# Reading side-chain substitutions in a minibinder for YbcJ

The target was the ribosome-associated protein YbcJ, an S4-like RNA binding protein from Nocardioidaceae.

Target sequence: MEIEIGEETIRLGQLLKFANLVADGAEAKTLIIDGAVRVDGEVETRRGRQVGIGSTVEIDLRQGRQELLVVHPGGRGRLLRPTLRDSRSDGHTEPAGDR

Starting binder sequence: SEEEEELKDLLYDVVDERFDKFYNEVLKKPGKKEYILEVYRELDKVLNSVLEENKDDLDNEDEIVAEAEAQIKKRLEKIKAQL

This is the structural model for those sequences.
């Protein structure tokens, strides 16, 4: 499932709510703290973890494992699954602090 | 520090609770879901401002949480008026 978040990051707990995988922030908190969530293949227990464009998030729910890919709205504003670095979009695509 | 992380955790609870109420009352309606990410960003700006203002005095957690809640409520009222 692809989740569009624009040019910024989103907190992990907010992402789960935004994706409609949890009913509220408390459910998101519980899943994350209990180790049910992975960001880019690694368990993340901090709901404040900033998640950006290109990250994969895996969630173990009662109904099974869900996978999110965080993407830019409106399709592909970046190189396809990049093997190339764009100086504006790789490692430095994090907001300059104005969003 | 562990103290900053505990305070952040308390503030995340406040933000999430207030966001969930605002979502159910305002954002989940047709035509309003496009504002969800902007509201998240606005509330996180308030949270971060409160943290910065209190970075040198984390002993007053109850007061910091109450101030954050007051600022979050004010920001949500302002956002609601713009929608």
């Amino acid at each position: 499932m692809e989740i569009e978040i624009g040019e910024e990051t989103i907190r992990l707990g907010q992402l789960l709510k935004f994706a409609n995988l949890v009913a509220d922030g408390a459910e998101a908190k519980t899943l994350i703290i209990d180790g049910a969530v992975r960001v880019d293949g690694e368990v993340e227990t901090r709901r404040g973890r900033q998640v950006g464009i290109g990250s994969t998030v895996e969630i173990d729910l009662r109904q099974g494992r869900q996978e999110l890919l965080v993407v830019h709205p409106g399709g592909r504003g970046r190189l396809l699954r990049p093997t190339l670095r764009d100086s504006r979009s790789d490692g430095h695509t994090e907001p300059a602090g104005d969003r | 520090s562990e103290e900053e992380e505990e305070l952040k955790d308390l503030l995340y609870d406040v933000v999430d609770e207030r966001f969930d109420k605002f979502y159910n009352e305002v954002l989940k309606k047709p035509g309003k879901k496009e504002y969800i990410l902007e509201v998240y960003r606005e509330l996180d700006k308030v949270l971060n401002s409160v943290l910065e203002e209190n970075k040198d005095d984390l002993d007053n957690e109850d007061e910091i949480v109450a101030e954050a809640e007051a600022q979050i409520k004010k920001r949500l009222e302002k956002i609601k008026a713009q929608l």

Every structure and binding outcome described here was computed, and none was measured.

## 1. Y12Q+L37W

Y12Q+L37W was predicted to diminish binding, so the starting design remained the current lead. On the binder's first helix, Tyr12 had packed against target Arg11, Arg47 and Gly48, whereas the slimmer glutamine reached only Arg11. On the second helix, tryptophan kept Leu37's contacts with target Ile5 and Phe18 and added Gly6, Glu7 and Ile10. The binder shifted, however, and its Asp16 lost a salt bridge to target Arg47. The added bulk may have disturbed the fit, or the missing tyrosine ring may have cost too much.

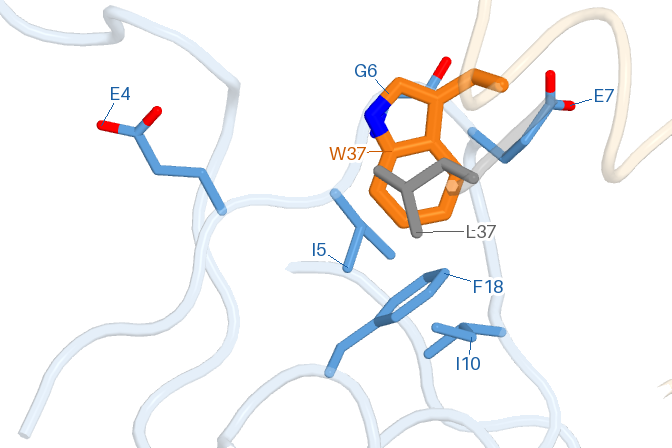
L37W beside target Ile5, Gly6, Glu7, Ile10 and Phe18, with the old side chain gray, the new one orange and target residues blue. Dashes in these pictures mark polar contacts in a single prediction; the text goes by what most predictions agree on, which may be fewer bonds.

## 2. D20K+Y40L+D44Q

D20K+Y40L+D44Q was predicted to destabilize the complex severely, and no reliable pose emerged. Binder Asp20 had formed a salt bridge with target Lys17 and a hydrogen bond to the Gly25 backbone. Lysine reversed its charge, probably turning attraction to Lys17 into repulsion. The other substitutions removed a ring that had rested on target Gln14 and a carboxylate that had paired with target Arg11.

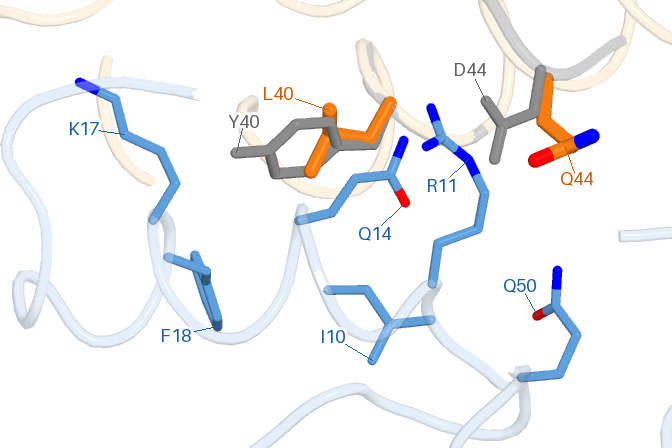
Y40L+D44Q laid onto the earlier pose, near target Arg11, Gln14, Lys17 and Phe18.

## 3. Y40F+L51F

Y40F+L51F was expected to enhance affinity and became the current lead. Binder Tyr40 had packed only on target Gln14, while phenylalanine also reached Lys17 and Phe18 along the same target helix. Dropping the hydroxyl plausibly let the ring settle against this partly nonpolar surface without burying a polar group. Binder position 51 made no steady target contact with either side chain, although an indirect contribution could not be excluded.

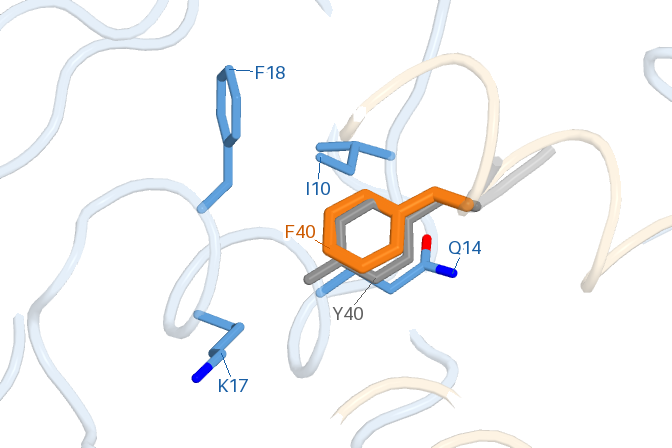
Y40F among target Ile10, Gln14, Lys17 and Phe18.

## 4. Y23L+N48G

Y23L+N48G was expected to reduce affinity and was discarded. Binder Tyr23 had lain against target Lys17, a contact that leucine did not maintain. Position 48 had no steady partner before or after, but glycine's flexibility could have loosened the binder's second helix. The pose moved, and new contacts, including a salt bridge from binder Asp16 to target Lys17, apparently did not compensate.

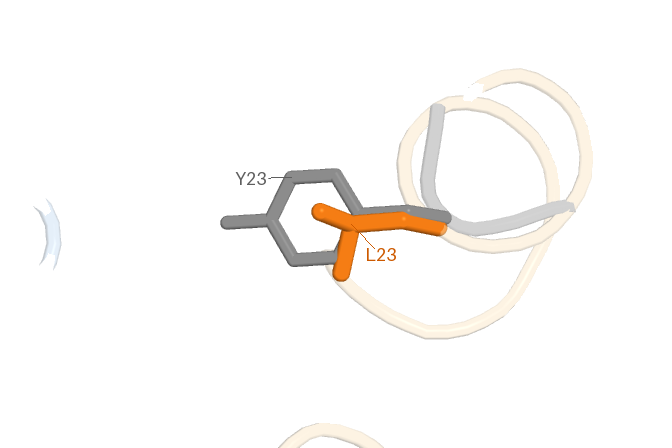
Y23L with the old binder laid onto the new pose and no target residue close enough to draw.

## 5. E34G+A70R+I72M

E34G+A70R+I72M was predicted to leave binding essentially unchanged, and the current lead stood. Binder position 34 lay in the second helix and positions 70 and 72 in the third, none in steady contact with the target before or after. Binder Phe40 lost its contact with target Phe18, suggesting that this particular interaction was dispensable.

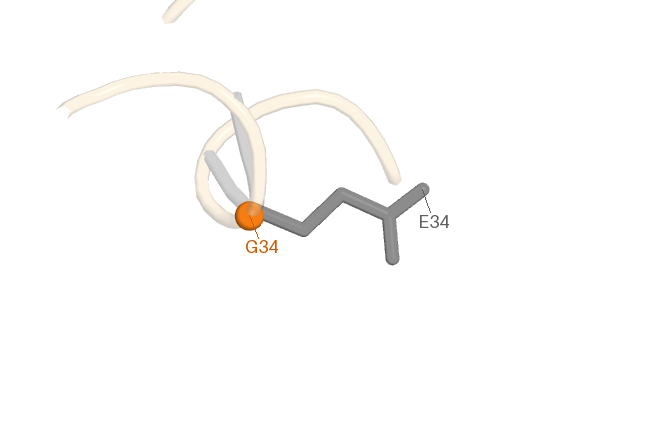
E34G, with no target residue near enough to be shown.

## 6. D16E+D20E+L37A

D16E+D20E+L37A was predicted to diminish binding sharply, leaving the binder's placement uncertain. Binder Asp16 had paired with target Arg47 and packed on Gly25, while Asp20 had bonded to the Gly25 backbone, close to the like-charged target Asp24. Glutamate preserved each charge but lengthened its reach, which may have spoiled a close fit. Alanine also removed most of the side chain that had covered target Phe18, so length alone could not be blamed.

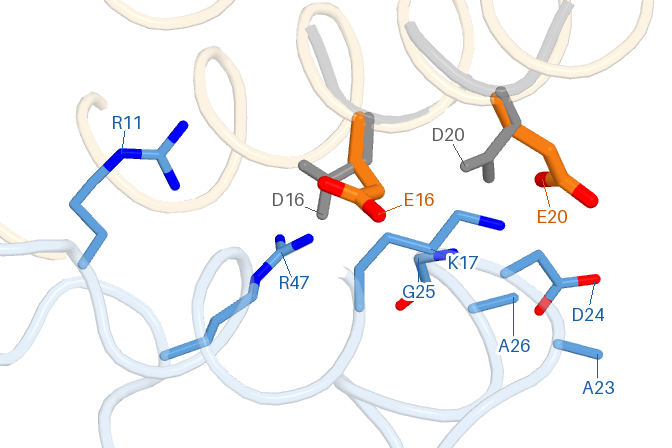
D16E+D20E laid onto the earlier pose, near target Lys17, Asp24, Gly25 and Arg47.

## 7. Y12H+D13E+L37Y

For Y12H+D13E+L37Y, affinity was expected to fall steeply, and the model found no convincing arrangement. Histidine offered a smaller, more polar ring where binder Tyr12 had packed on target Arg11, Arg47 and Gly48. Glutamate lengthened binder Asp13, which had bridged target Lys29 and Arg47, and tyrosine put a bulky, hydroxyl-bearing ring where leucine had met target Phe18. Any of these could have upset the fit.

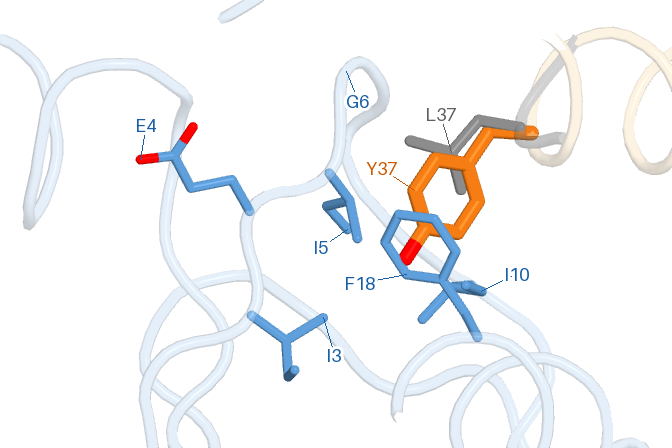
L37Y laid onto the earlier pose, beside target Ile5, Gly6, Ile10 and Phe18.

## 8. D9I+D13G+N48H

D9I+D13G+N48H was predicted to destabilize the complex greatly and yielded no trustworthy pose. Binder Asp9 and Asp13, a helical turn apart, had both formed salt bridges with target Arg47, and Asp13 had also engaged Lys29. Neither isoleucine nor glycine could answer those positive charges, which was the likeliest explanation. Binder Asn48 had no steady contact to lose.

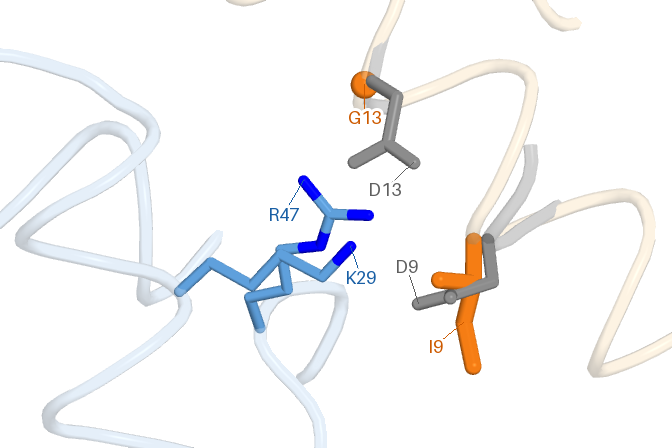
D9I+D13G laid onto the earlier pose, facing target Lys29 and Arg47.

## 9. K33Q+D44N+N48D

K33Q+D44N+N48D was predicted to boost binding, and this candidate became the current lead. Binder Asn44 gave up aspartate's salt bridge to target Arg11 but hydrogen-bonded to it instead, keeping its packing there and its bond to Gln14. One turn along the second helix, the new Asp48 took over the salt bridge. Moving the charge thus seemed to engage Arg11 more fully, though the substitutions were not tested separately. Binder position 33 stayed out of steady contact, and Phe40 lost touch with target Phe18.

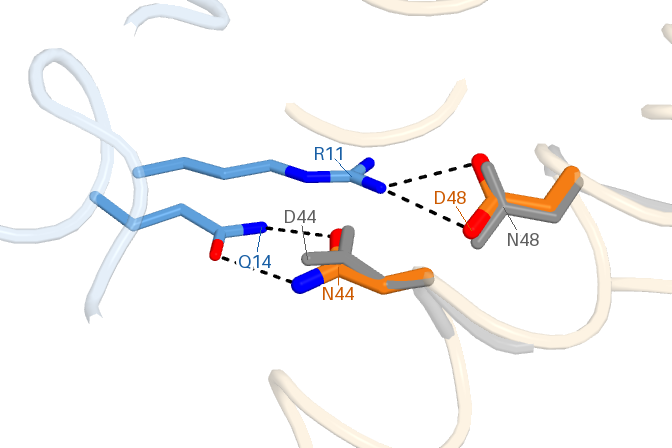
D44N+N48D near target Arg11 and Gln14, with the old binder laid onto the new pose.

## 10. D9E+R41K

With D9E+R41K, affinity was expected to stay about the same, and the current lead was retained. Binder Glu9 preserved the salt bridge and backbone hydrogen bond to target Arg47 but no longer paired with Lys29. Binder Lys41 packed and paired with Glu7 in a target loop, just as arginine had. Although the pose shifted, keeping the charges appeared sufficient at these sites.

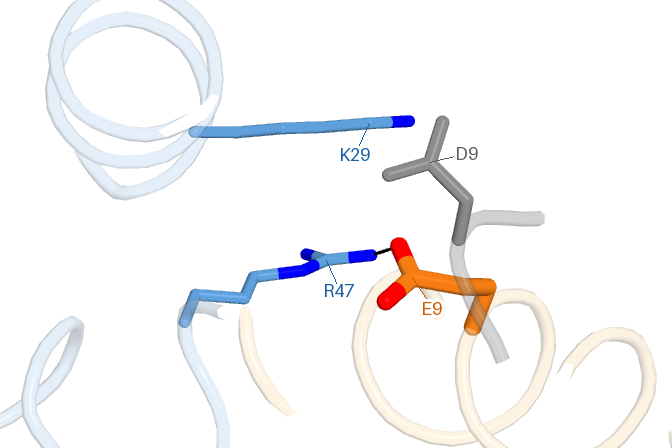
D9E beside target Lys29 and Arg47.

## 11. L37V+F40H

L37V+F40H was expected to reduce affinity drastically, with no dependable pose. Binder Leu37 had packed on target Ile5 and Phe18, and Phe40 on Gln14 and Lys17. Valine was shorter and less suited to a helix, while histidine was more polar than phenylalanine. Together they probably weakened the binder's main hydrophobic patch.

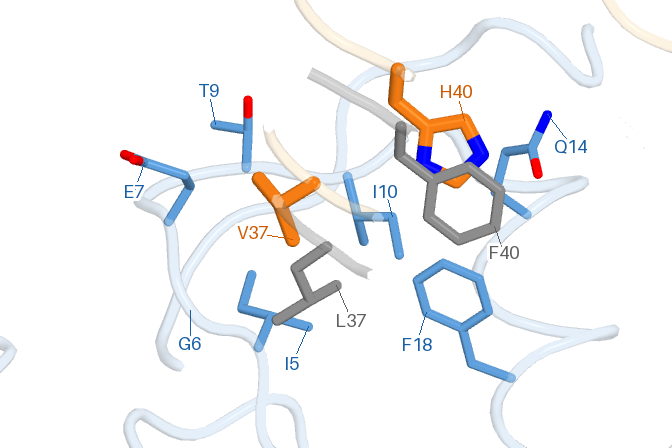
L37V+F40H near target Ile5, Ile10, Gln14 and Phe18.

## 12. D13Y+D16H

D13Y+D16H was predicted to destabilize the complex profoundly, and the binder could not be placed with confidence. Both binder aspartates had paired with target Arg47, with Asp13 also reaching Lys29 and Asp16 packing on Gly25. Rings in their place removed negative charge and added bulk, both of which probably suited this basic surface poorly.

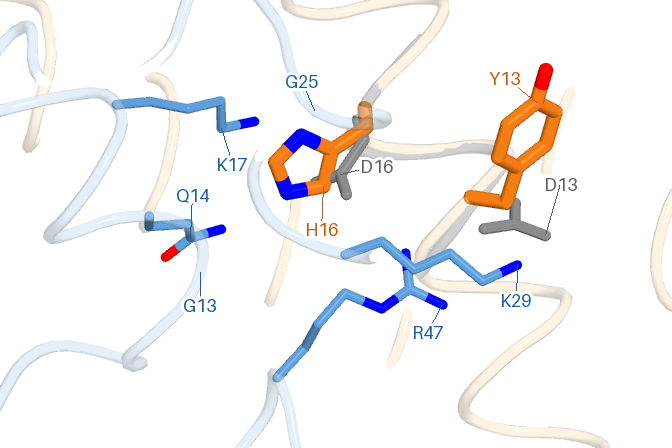
D13Y+D16H laid onto the earlier pose, near target Lys17, Gly25, Lys29 and Arg47.

## 13. E3L+Q33E+N44D

E3L+Q33E+N44D was predicted to diminish binding and was not kept. Binder Asp44 regained its salt bridge to target Arg11 and still bonded to Gln14, but the pose shifted. With binder Asp48 now a turn away, the neighboring carboxylates may have repelled each other or competed for the arginine. Binder positions 3 and 33 made no steady target contacts, yet both changed charge, so the cause remained uncertain.

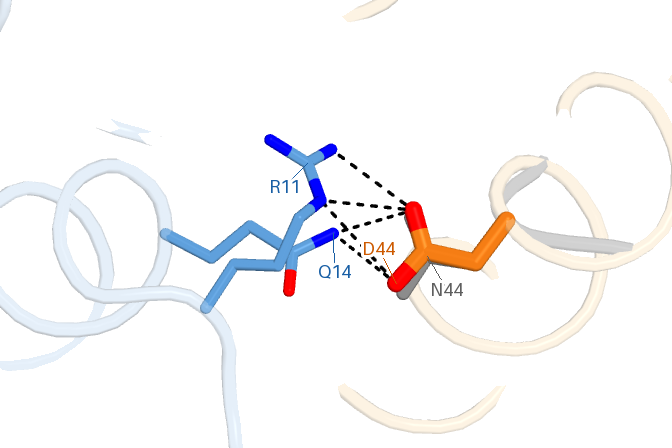
N44D near target Arg11 and Gln14, with the old binder laid onto the new pose.

## 14. F19Y+E69D

F19Y+E69D was predicted to stabilize the complex and took over as the current lead. In the binder's first helix, Tyr19 packed on target Lys17 as phenylalanine had, while position 69 in the third helix had no steady target contact either way. Binder Tyr12 gained a hydrogen bond to target Arg11 and stopped packing on Arg47. That adjustment may have helped, but the contacts at the substituted sites did not explain the gain.

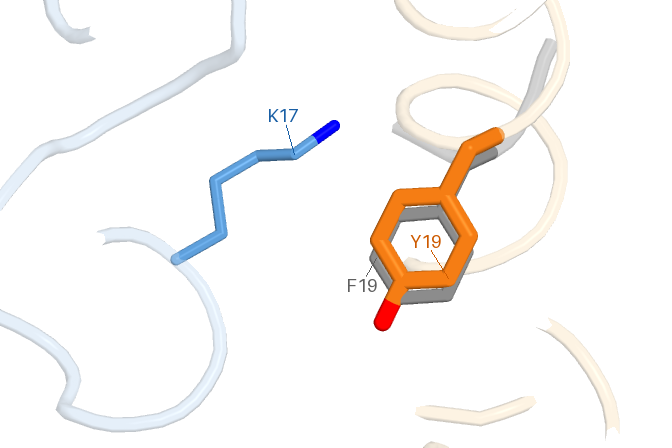
F19Y beside target Lys17.

## 15. D13W+R41M

D13W+R41M was expected to reduce affinity substantially, so the current lead held. Binder Trp13 only grazed target Arg47, where aspartate had formed salt bridges with both Arg47 and Lys29. Binder Met41 still packed on target Glu7 but lacked the charge to pair with it. Losing ion pairs on both helices apparently outweighed a hydrogen bond gained between binder Asn44 and target Arg11.

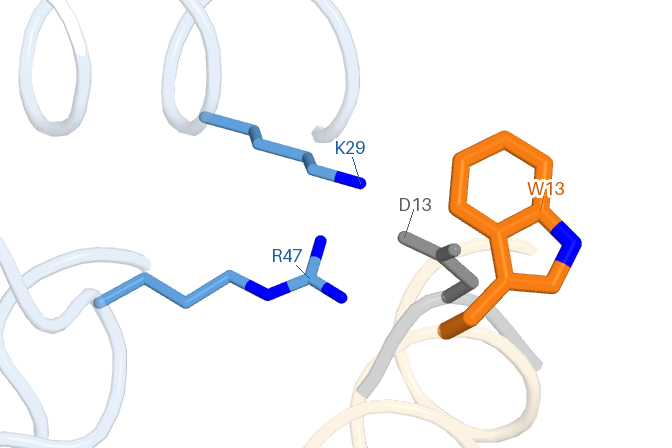
D13W facing target Lys29 and Arg47.

## 16. L37K+D48P

Binding was predicted to diminish severely with L37K+D48P, which gave no credible pose. Lysine brought a charge to the site where binder Leu37 had packed on the nonpolar target residues Ile5 and Phe18. Proline removed binder Asp48's salt bridge to target Arg11 and, lacking a backbone amide hydrogen, may also have distorted the second helix.

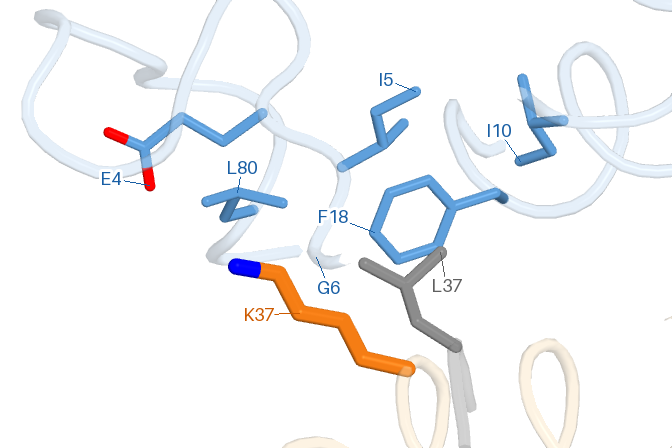
L37K near target Ile5, Gly6, Ile10 and Phe18.

## 17. I36V+N44H

I36V+N44H was predicted to destabilize the complex markedly, and its pose was unresolved. Valine shortened binder Ile36, which had packed on target Phe18. Histidine placed a rigid ring where binder Asn44 had fitted against target Arg11 and hydrogen-bonded to Gln14. Lost packing, crowding or both could have been responsible.

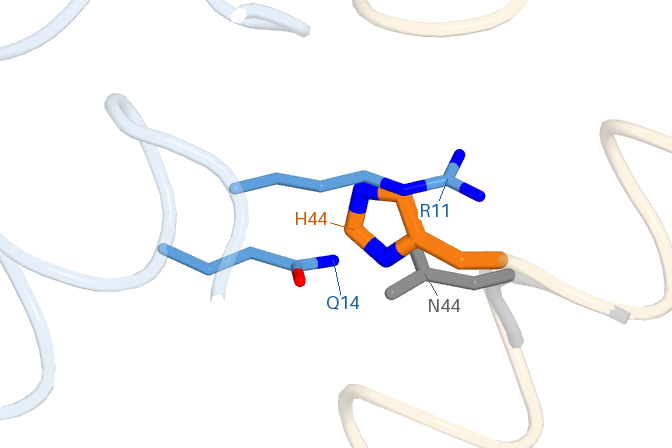
N44H laid onto the earlier pose, beside target Arg11 and Gln14.

## What the predictions favored

Candidate 14 was the best design overall, carrying F19Y+K33Q+Y40F+D44N+N48D+L51F+E69D. It was predicted to bind far better than the starting design, with a confidently modelled interface.

Final binder sequence: SEEEEELKDLLYDVVDERYDKFYNEVLKKPGKQEYILEVFRELNKVLDSVFEENKDDLDNEDEIVAEADAQIKKRLEKIKAQL

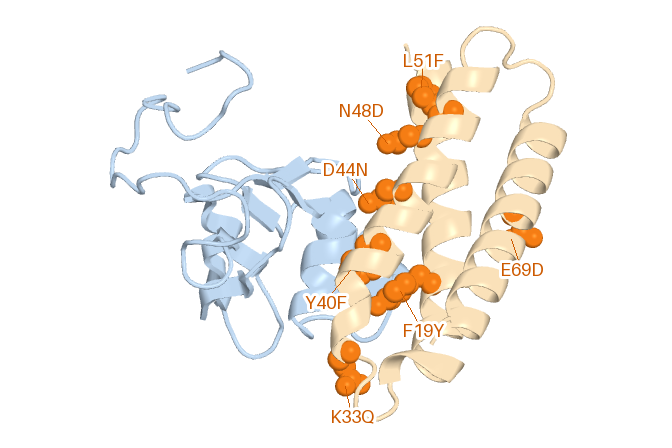
The final complex, with the target pale blue, the binder pale orange and side chains that differ from the start as orange spheres.

Because substitutions always came in groups, the preferences at individual positions remained inferences. On the binder's first helix, the predictions favored acidic side chains at 9, 13, 16 and 20, facing target Arg47, Lys29 and Lys17. Position 9 tolerated glutamate, but every candidate that replaced aspartate at 13, 16 or 20 fared much worse. Tyrosine suited position 12 against target Arg11 and position 19 against Lys17.

On the second helix, the predictions favored Ile36 and Leu37 over the target's Phe18 and Ile5 patch, Phe40 against Gln14, and arginine or lysine at 41 opposite Glu7. Target Arg11 was best served by a neutral Asn44, which also bonded to Gln14, together with an acidic Asp48.

The predictions argued against removing or reversing the first helix's negative charges, putting rings in place of its aspartates, and making position 37 smaller, bulkier or charged. They also cautioned against glycine or proline at 48 and against acids at both 44 and 48.